The target was a DUF503 domain-containing protein from Filifactor.

Target sequence: MKIGILEITLLLYEVNSLKEKRIILKSLIQKLKNRYNISISEISYNDVWKNAKIGIAAVSNSKSHLDSTLDHILDFIDTDGRMEMIDVKREVIL

Starting antibody Fv, numbered sequentially along each chain: VH: EVQLQQSGAELVKPGASVKLSCTASGFTFTGGSVHWVKQRPEQGLEWIGRINSKIDWTKYDPKFQGKATITADTSSNSAYLQLSSLTSEDTAVYYCSRNSRFTPFAYWGQGTLVTVSA VL: DIQMTQSPSSLSASLGGKVTITCKASQDIEGYYAWYQHKPGKGPRLLIHYDNKLYPGIPSRFSGSGSGRDYSFSISNLEPEDIATYYCLQYFDGITFGGGTKLEIK

All structures here are computed models, and the binding outcomes are predictions drawn from them rather than measurements.

## Mutant 1

With heavy R50->L/light F92->H installed, the Fv was predicted to be an inferior binder. In the parent (the best design so far), heavy R50 in CDR-H2 formed a salt bridge with target D75, and light F92 in CDR-L3 lay against target R35. Leucine cannot pair with an acid, and histidine offers a smaller, more polar ring. The mutant could not be placed reliably on the target, so either change may have been responsible.

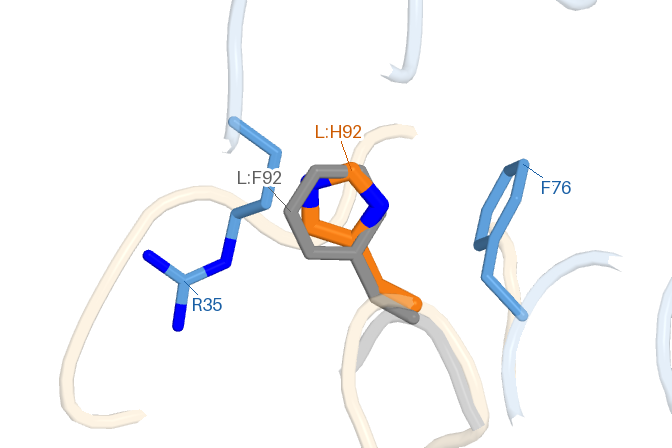
Light F92->H near target R35 and F76, with the mutant overlaid on the parent's pose (old side chain gray, new one orange, target residues blue). These views use one predicted model apiece and draw its polar contacts as dashes; only those that persist from model to model count as bonds in the text.

## Mutant 2

Predicted binding after heavy R50->N/I55->Y deteriorated, and the pose became uncertain. Asparagine removed the charge facing target D75. Heavy I55, also in CDR-H2, had rested on the target strand from M85 to V88, where a bulky tyrosine might fit poorly.

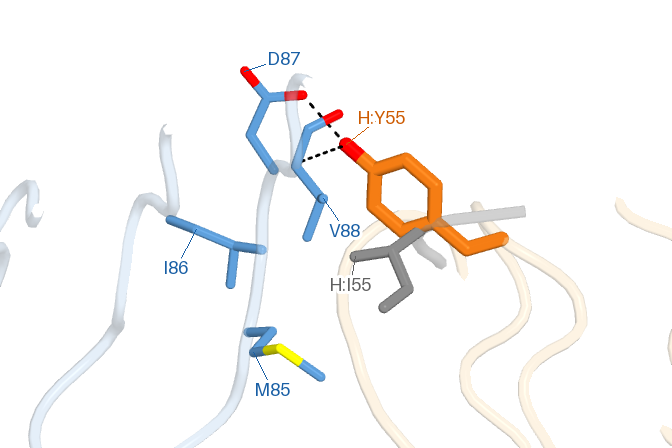
Heavy I55->Y beside target M85, I86, D87 and V88.

## Mutant 3

Heavy F29->L/K54->Y/R101->F/light F92->L was predicted to weaken binding. The parent had salt bridges from heavy K54 to target E84 and from heavy R101 to target E14, and neutral rings could keep neither. The leucines replaced aromatics that had touched target Y13 (heavy F29) and R35 (light F92). With no dependable model of the complex, I couldn't single out a cause.

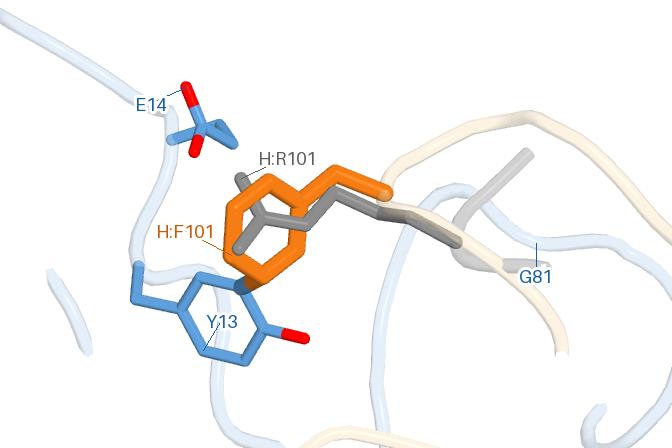
Heavy R101->F near target Y13, E14 and G81.

## Mutant 4

The binding outlook for light G94->R was likely negative. This CDR-L3 glycine only grazed target D75. An arginine near an acid looks attractive, but no clear pose emerged. There may have been too little room, or the loop may have needed glycine's flexibility.

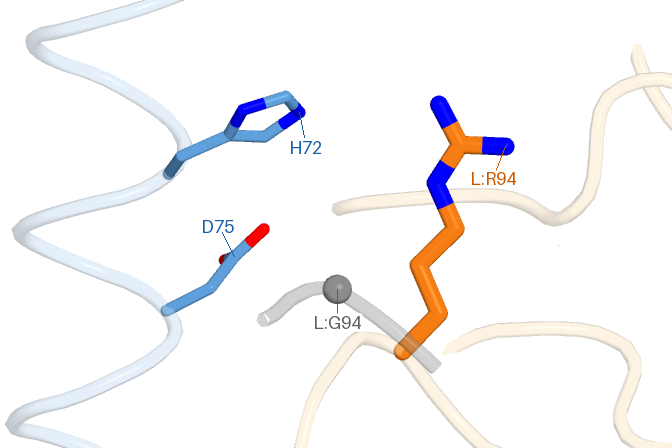
Light G94->R near target H72 and D75.

## Mutant 5

With heavy K54->R/I55->V/R101->F/light E30->D installed, the Fv was predicted to be a far superior binder, and it became the parent. Heavy R54 kept the salt bridge to target E84 and the packing on I86, while the smaller heavy V55 still covered target M85 through V88. In CDR-H3, heavy F101 gave up the salt bridge to target E14 and instead lay against E14 and R82. Light D30 in CDR-L1 turned a glancing contact with target K31 into a salt bridge.

Unchanged residues gained too: heavy R50 picked up packing on target D78 and a hydrogen bond to T79, and heavy W57 reached target M85. That suggested a snugger overall fit, though no single mutation could take the credit.

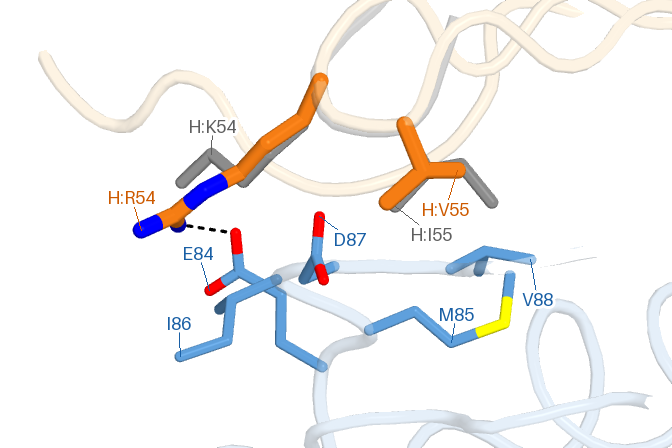
Heavy I55->V and K54->R along the target strand from E84 to V88.

## Mutant 6

Predicted binding after heavy R50->Q deteriorated sharply. By now heavy R50 formed salt bridges with both D75 and D78 on a target helix, as well as hydrogen bonding to T79. Glutamine can donate hydrogen bonds but cannot offset those negative charges, and the model no longer settled on a pose. As a lone mutation, this was good evidence that the position needed a cation.

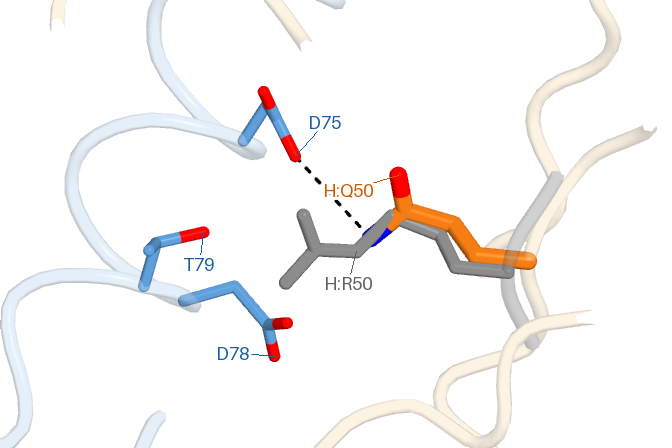
Heavy R50->Q facing target D75, D78 and T79.

## Mutant 7

Heavy F102->Y/light F92->Y was predicted to have little effect on binding, so the parent stayed. Heavy Y102 kept the backbone hydrogen bond to target G81 and the packing on R82, but no longer lay against D80. Light Y92 kept its contacts with target R35 and added a hydrogen bond there. Both sites seemed to tolerate a hydroxyl, with no net benefit from the pair.

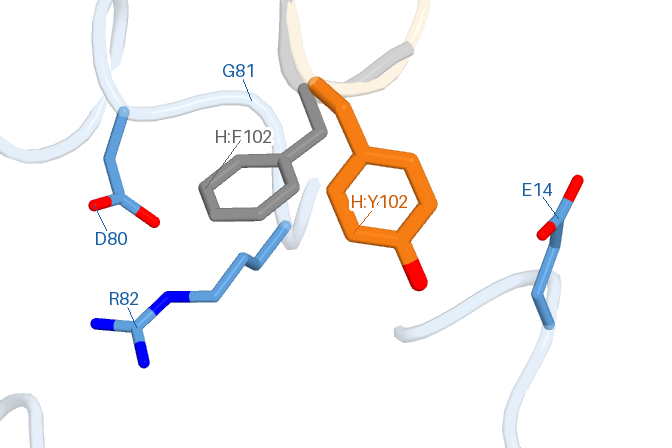
Heavy F102->Y near target E14, D80, G81 and R82.

## Mutant 8

For heavy V34->I/K59->R/light Q27->N/D93->E, the binding outlook was likely positive, and this became the parent. Light E93 made a salt bridge to target R35, plausibly through its longer reach, and stayed against H72, although the aspartate's hydrogen bonds to target Y36 and H72 were absent. Heavy R59 in CDR-H2 preserved the salt bridge to target D75 and the packing on D71. Heavy I34 had no consistent target contact, and light N27 only brushed target R35.

Elsewhere, light F92 gained packing on target F76, while hydrogen bonds from heavy W57 to target D71 and from heavy N99 to the target D78 backbone disappeared. The predicted gain belonged to the whole set.

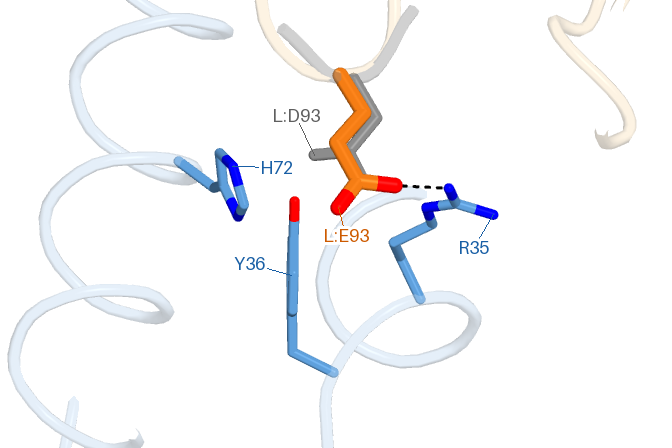
Light D93->E beside target R35, Y36 and H72.

## Mutant 9

With heavy R50->E/R54->N installed, the Fv was predicted to be a far inferior binder and had no reliable pose. Glutamate put a negative charge where arginine had paired with target D75 and D78, and asparagine could not sustain the salt bridge to target E84. Repulsion and lost charge pairing probably both contributed.

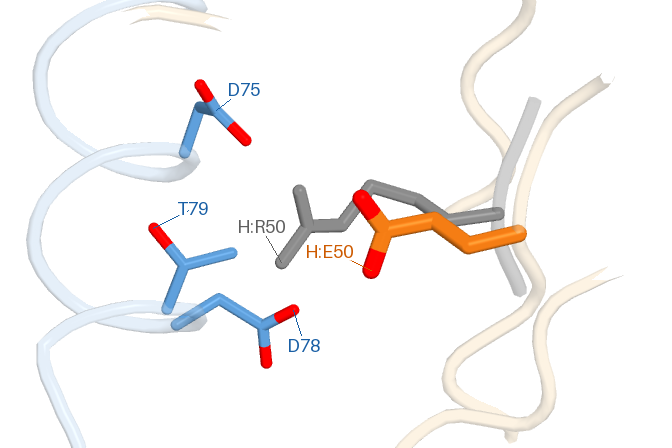
Heavy R50->E facing target D75, D78 and T79.

## Mutant 10

Predicted binding after heavy N52->S fell steeply. This CDR-H2 asparagine had hydrogen bonded to target D78, whereas serine made no lasting target contact. Serine is polar too, but was presumably too short to reach. A modest-looking hydrogen bond evidently mattered a great deal in the model.

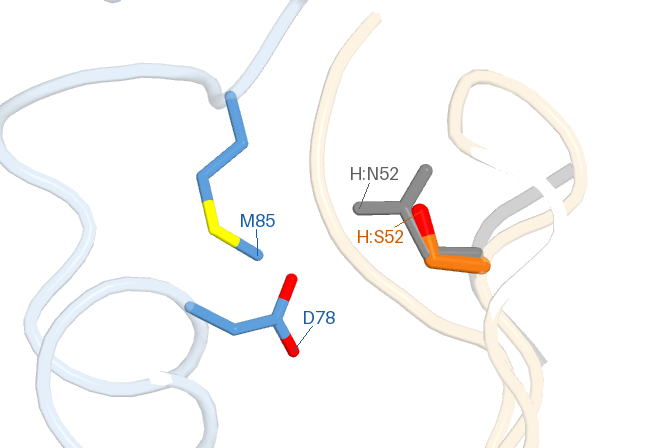
Heavy N52->S near target D78 and M85.

## Mutant 11

Heavy V55->A/T103->I/light F92->Y/G94->I was predicted to weaken binding greatly. The pose shifted, and none of the new residues held a steady contact. Heavy V55's packing on the target strand was gone, as was light F92's on target R35 and F76. Heavy T103 had only skimmed target D80, and light G94 target H72 and D75.

Since light Y92 had been tolerated in mutant 7, I suspected that alanine was too small for the strand or that isoleucine crowded the glycine site, but neither was tested alone.

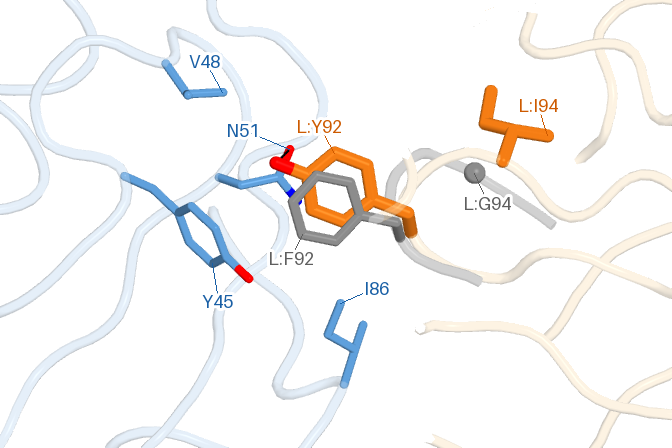
Light F92->Y and G94->I with target Y45, V48, N51 and I86, the parent overlaid on the new pose.

## Mutant 12

Heavy R50->K/S100->A had a likely positive binding outlook and became the parent. Heavy K50 retained the salt bridges to target D75 and D78, while dropping the hydrogen bond to T79. Heavy A100 in CDR-H3 just grazed target G81, as the serine had.

The neighbors rearranged. Heavy W57 traded packing on target D78 and M85 for packing on D71 and a hydrogen bond to D75. Light Y32 gained contact with target D80, and light Y91 left target T79. Whichever mutation drove the gain, the result suggested that heavy position 50 needed positive charge rather than arginine specifically.

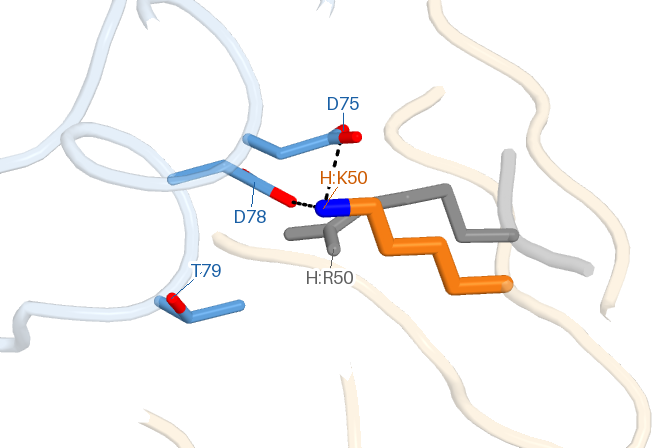
Heavy R50->K facing target D75, D78 and T79.

## Mutant 13

With heavy R59->K/A100->F installed, the Fv was predicted to be a much poorer binder. In this parent, heavy R59 formed salt bridges with both target D71 and D75, but lysine held only D75. Heavy F100 found no stable contact, and its bulk may have disturbed CDR-H3, since neighboring heavy F101 lost its packing on target R82. Heavy W57 also lost its hydrogen bond to target D75. Either mutation could have accounted for the drop.

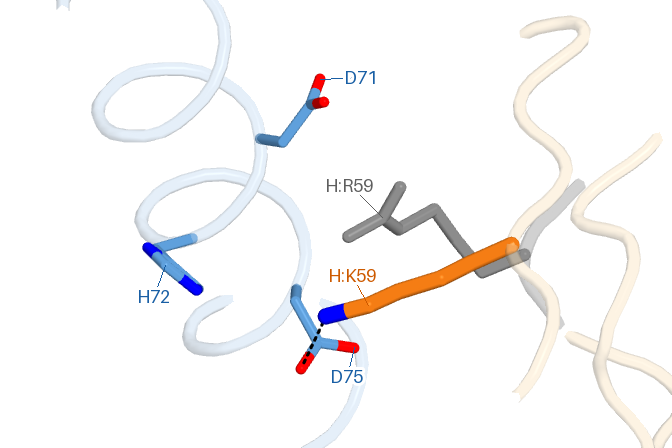
Heavy R59->K near target D71, H72 and D75.

## Mutant 14

Predicted binding after heavy S33->N/A100->D/F101->M/light F92->L deteriorated, and the Fv adopted a different pose. Heavy S33 in CDR-H1 had hydrogen bonded to target D78, but the asparagine lay against target E84. Heavy D100 and M101 only brushed target Y13, with heavy F101's packing on target E14 and R82 gone. Light L92 sat on target R82 instead of R35 and F76. These contacts mostly reflected the new placement and said little about individual side chains.

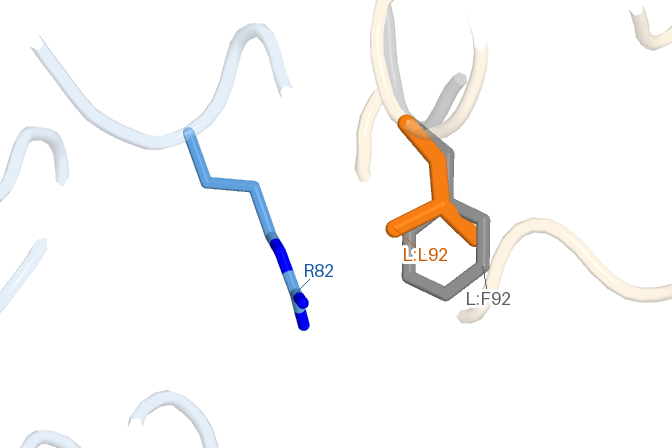
Light F92->L near target R82, with the parent overlaid on the new pose.

## Mutant 15

Heavy R59->Y was predicted to weaken binding. The salt bridges to target D71 and D75 vanished, and in a different pose the tyrosine lay against target Y13 and E14, hydrogen bonding to the Y13 backbone. Since nothing else was mutated, the arginine had probably helped hold the Fv on the acidic helix.

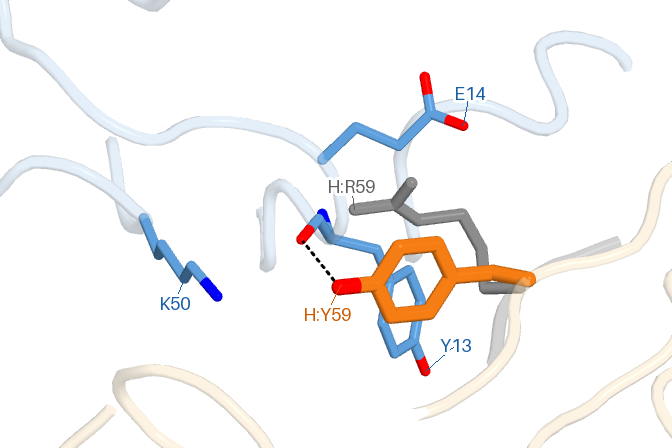
Heavy R59->Y near target Y13, E14 and K50, with the parent overlaid on the new pose.

## Mutant 16

The binding outlook for heavy S33->R/V55->F/F101->I/light Y32->K was likely strongly negative. Heavy R33 made a salt bridge to target D78, and heavy F55 still covered the target strand, but heavy I101 touched target Y13 instead of E14 and R82. Light Y32 in CDR-L1 had packed against target K31, F76 and D80 and hydrogen bonded to D80. The lysine paired with D80 but lost that packing and put its charge close to target R82.

Heavy R59 also lost its salt bridge to target D75, and heavy W57 its hydrogen bond there. The new charge pairs apparently could not offset the disruption around them.

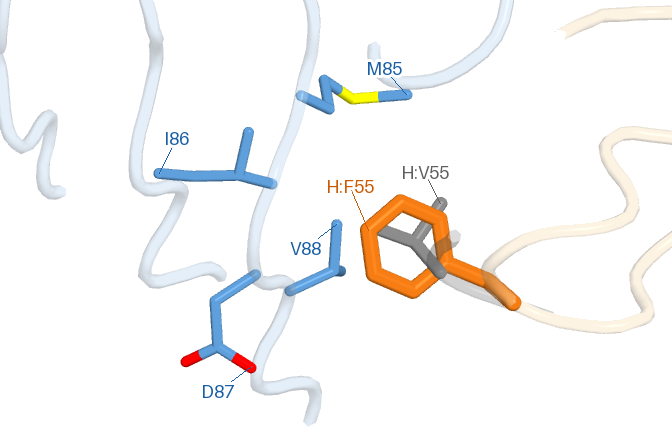
Heavy V55->F beside target M85, I86, D87 and V88.

## Mutant 17

With light D30->T installed, the Fv was predicted to be a superior binder, and it became the parent. Threonine replaced the salt bridge to target K31 with simple packing, and heavy F29 lost contact with target Y13. Those changes did not explain the gain, but they indicated that this salt bridge was dispensable.

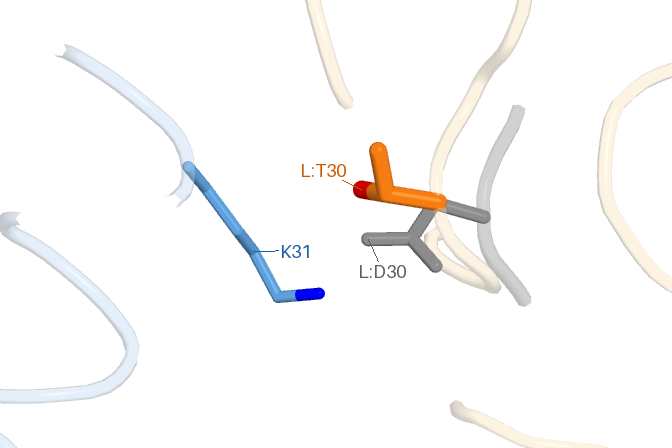
Light D30->T beside target K31.

## Mutant 18

Predicted binding after heavy N52->R/R54->H/R59->N/light T30->Q deteriorated severely, leaving no trustworthy pose. The mutations replaced the asparagine that hydrogen bonded to target D78, the arginines that paired with target E84, D71 and D75, and the threonine against target K31. Mutants 10 and 15 had already shown heavy positions 52 and 59 to be sensitive, so the CDR-H2 changes were the likelier cause.

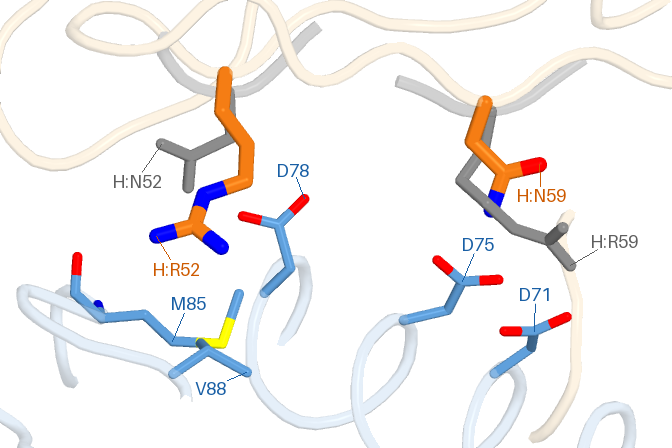
Heavy R59->N and N52->R near target D71, D75, D78, M85 and V88, with the mutant overlaid on the parent's pose.

## The best design and what the target wants

Mutant 17 was the best overall, with a confidently modeled interface and far better predicted binding than the start. It carried heavy V34->I/R50->K/K54->R/I55->V/K59->R/S100->A/R101->F and light Q27->N/E30->T/D93->E.

Final sequence: VH: EVQLQQSGAELVKPGASVKLSCTASGFTFTGGSIHWVKQRPEQGLEWIGKINSRVDWTRYDPKFQGKATITADTSSNSAYLQLSSLTSEDTAVYYCSRNAFFTPFAYWGQGTLVTVSA VL: DIQMTQSPSSLSASLGGKVTITCKASNDITGYYAWYQHKPGKGPRLLIHYDNKLYPGIPSRFSGSGSGRDYSFSISNLEPEDIATYYCLQYFEGITFGGGTKLEIK

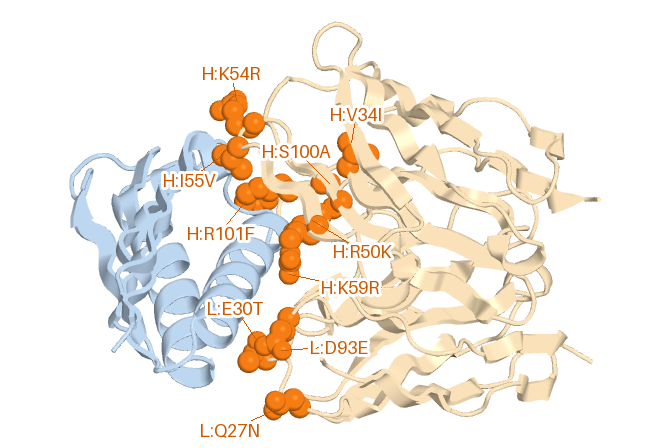
The final complex, with the target pale blue, the Fv pale orange and side chains that differ from the start as orange spheres.

Above all, the predictions favored cations and well-placed hydrogen bond donors against the target's acidic helix at D71, D75 and D78. That meant lysine or arginine at heavy 50, arginine at heavy 59 and asparagine at heavy 52, supported by heavy S33 and W57. Along the target strand, they favored a cation at heavy 54 for E84 and a medium-sized branched hydrophobe at heavy 55, though that evidence came only from combined mutations.

The best models also placed aromatics at heavy 101 and 102 against the target loop residues E14, G81 and R82, and at light 32 and 92 against target K31, R35 and F76. Light E93 paired with target R35, while light 30 did better with threonine than aspartate.

The predictions argued against neutral or acidic residues at heavy 50, shortening heavy N52 and removing the charge at heavy 59. More tentatively, they disfavored bulk at light 94 or heavy 100, and either alanine or an aromatic at heavy 55. An extra salt bridge was not, by itself, a reliable sign of better predicted binding.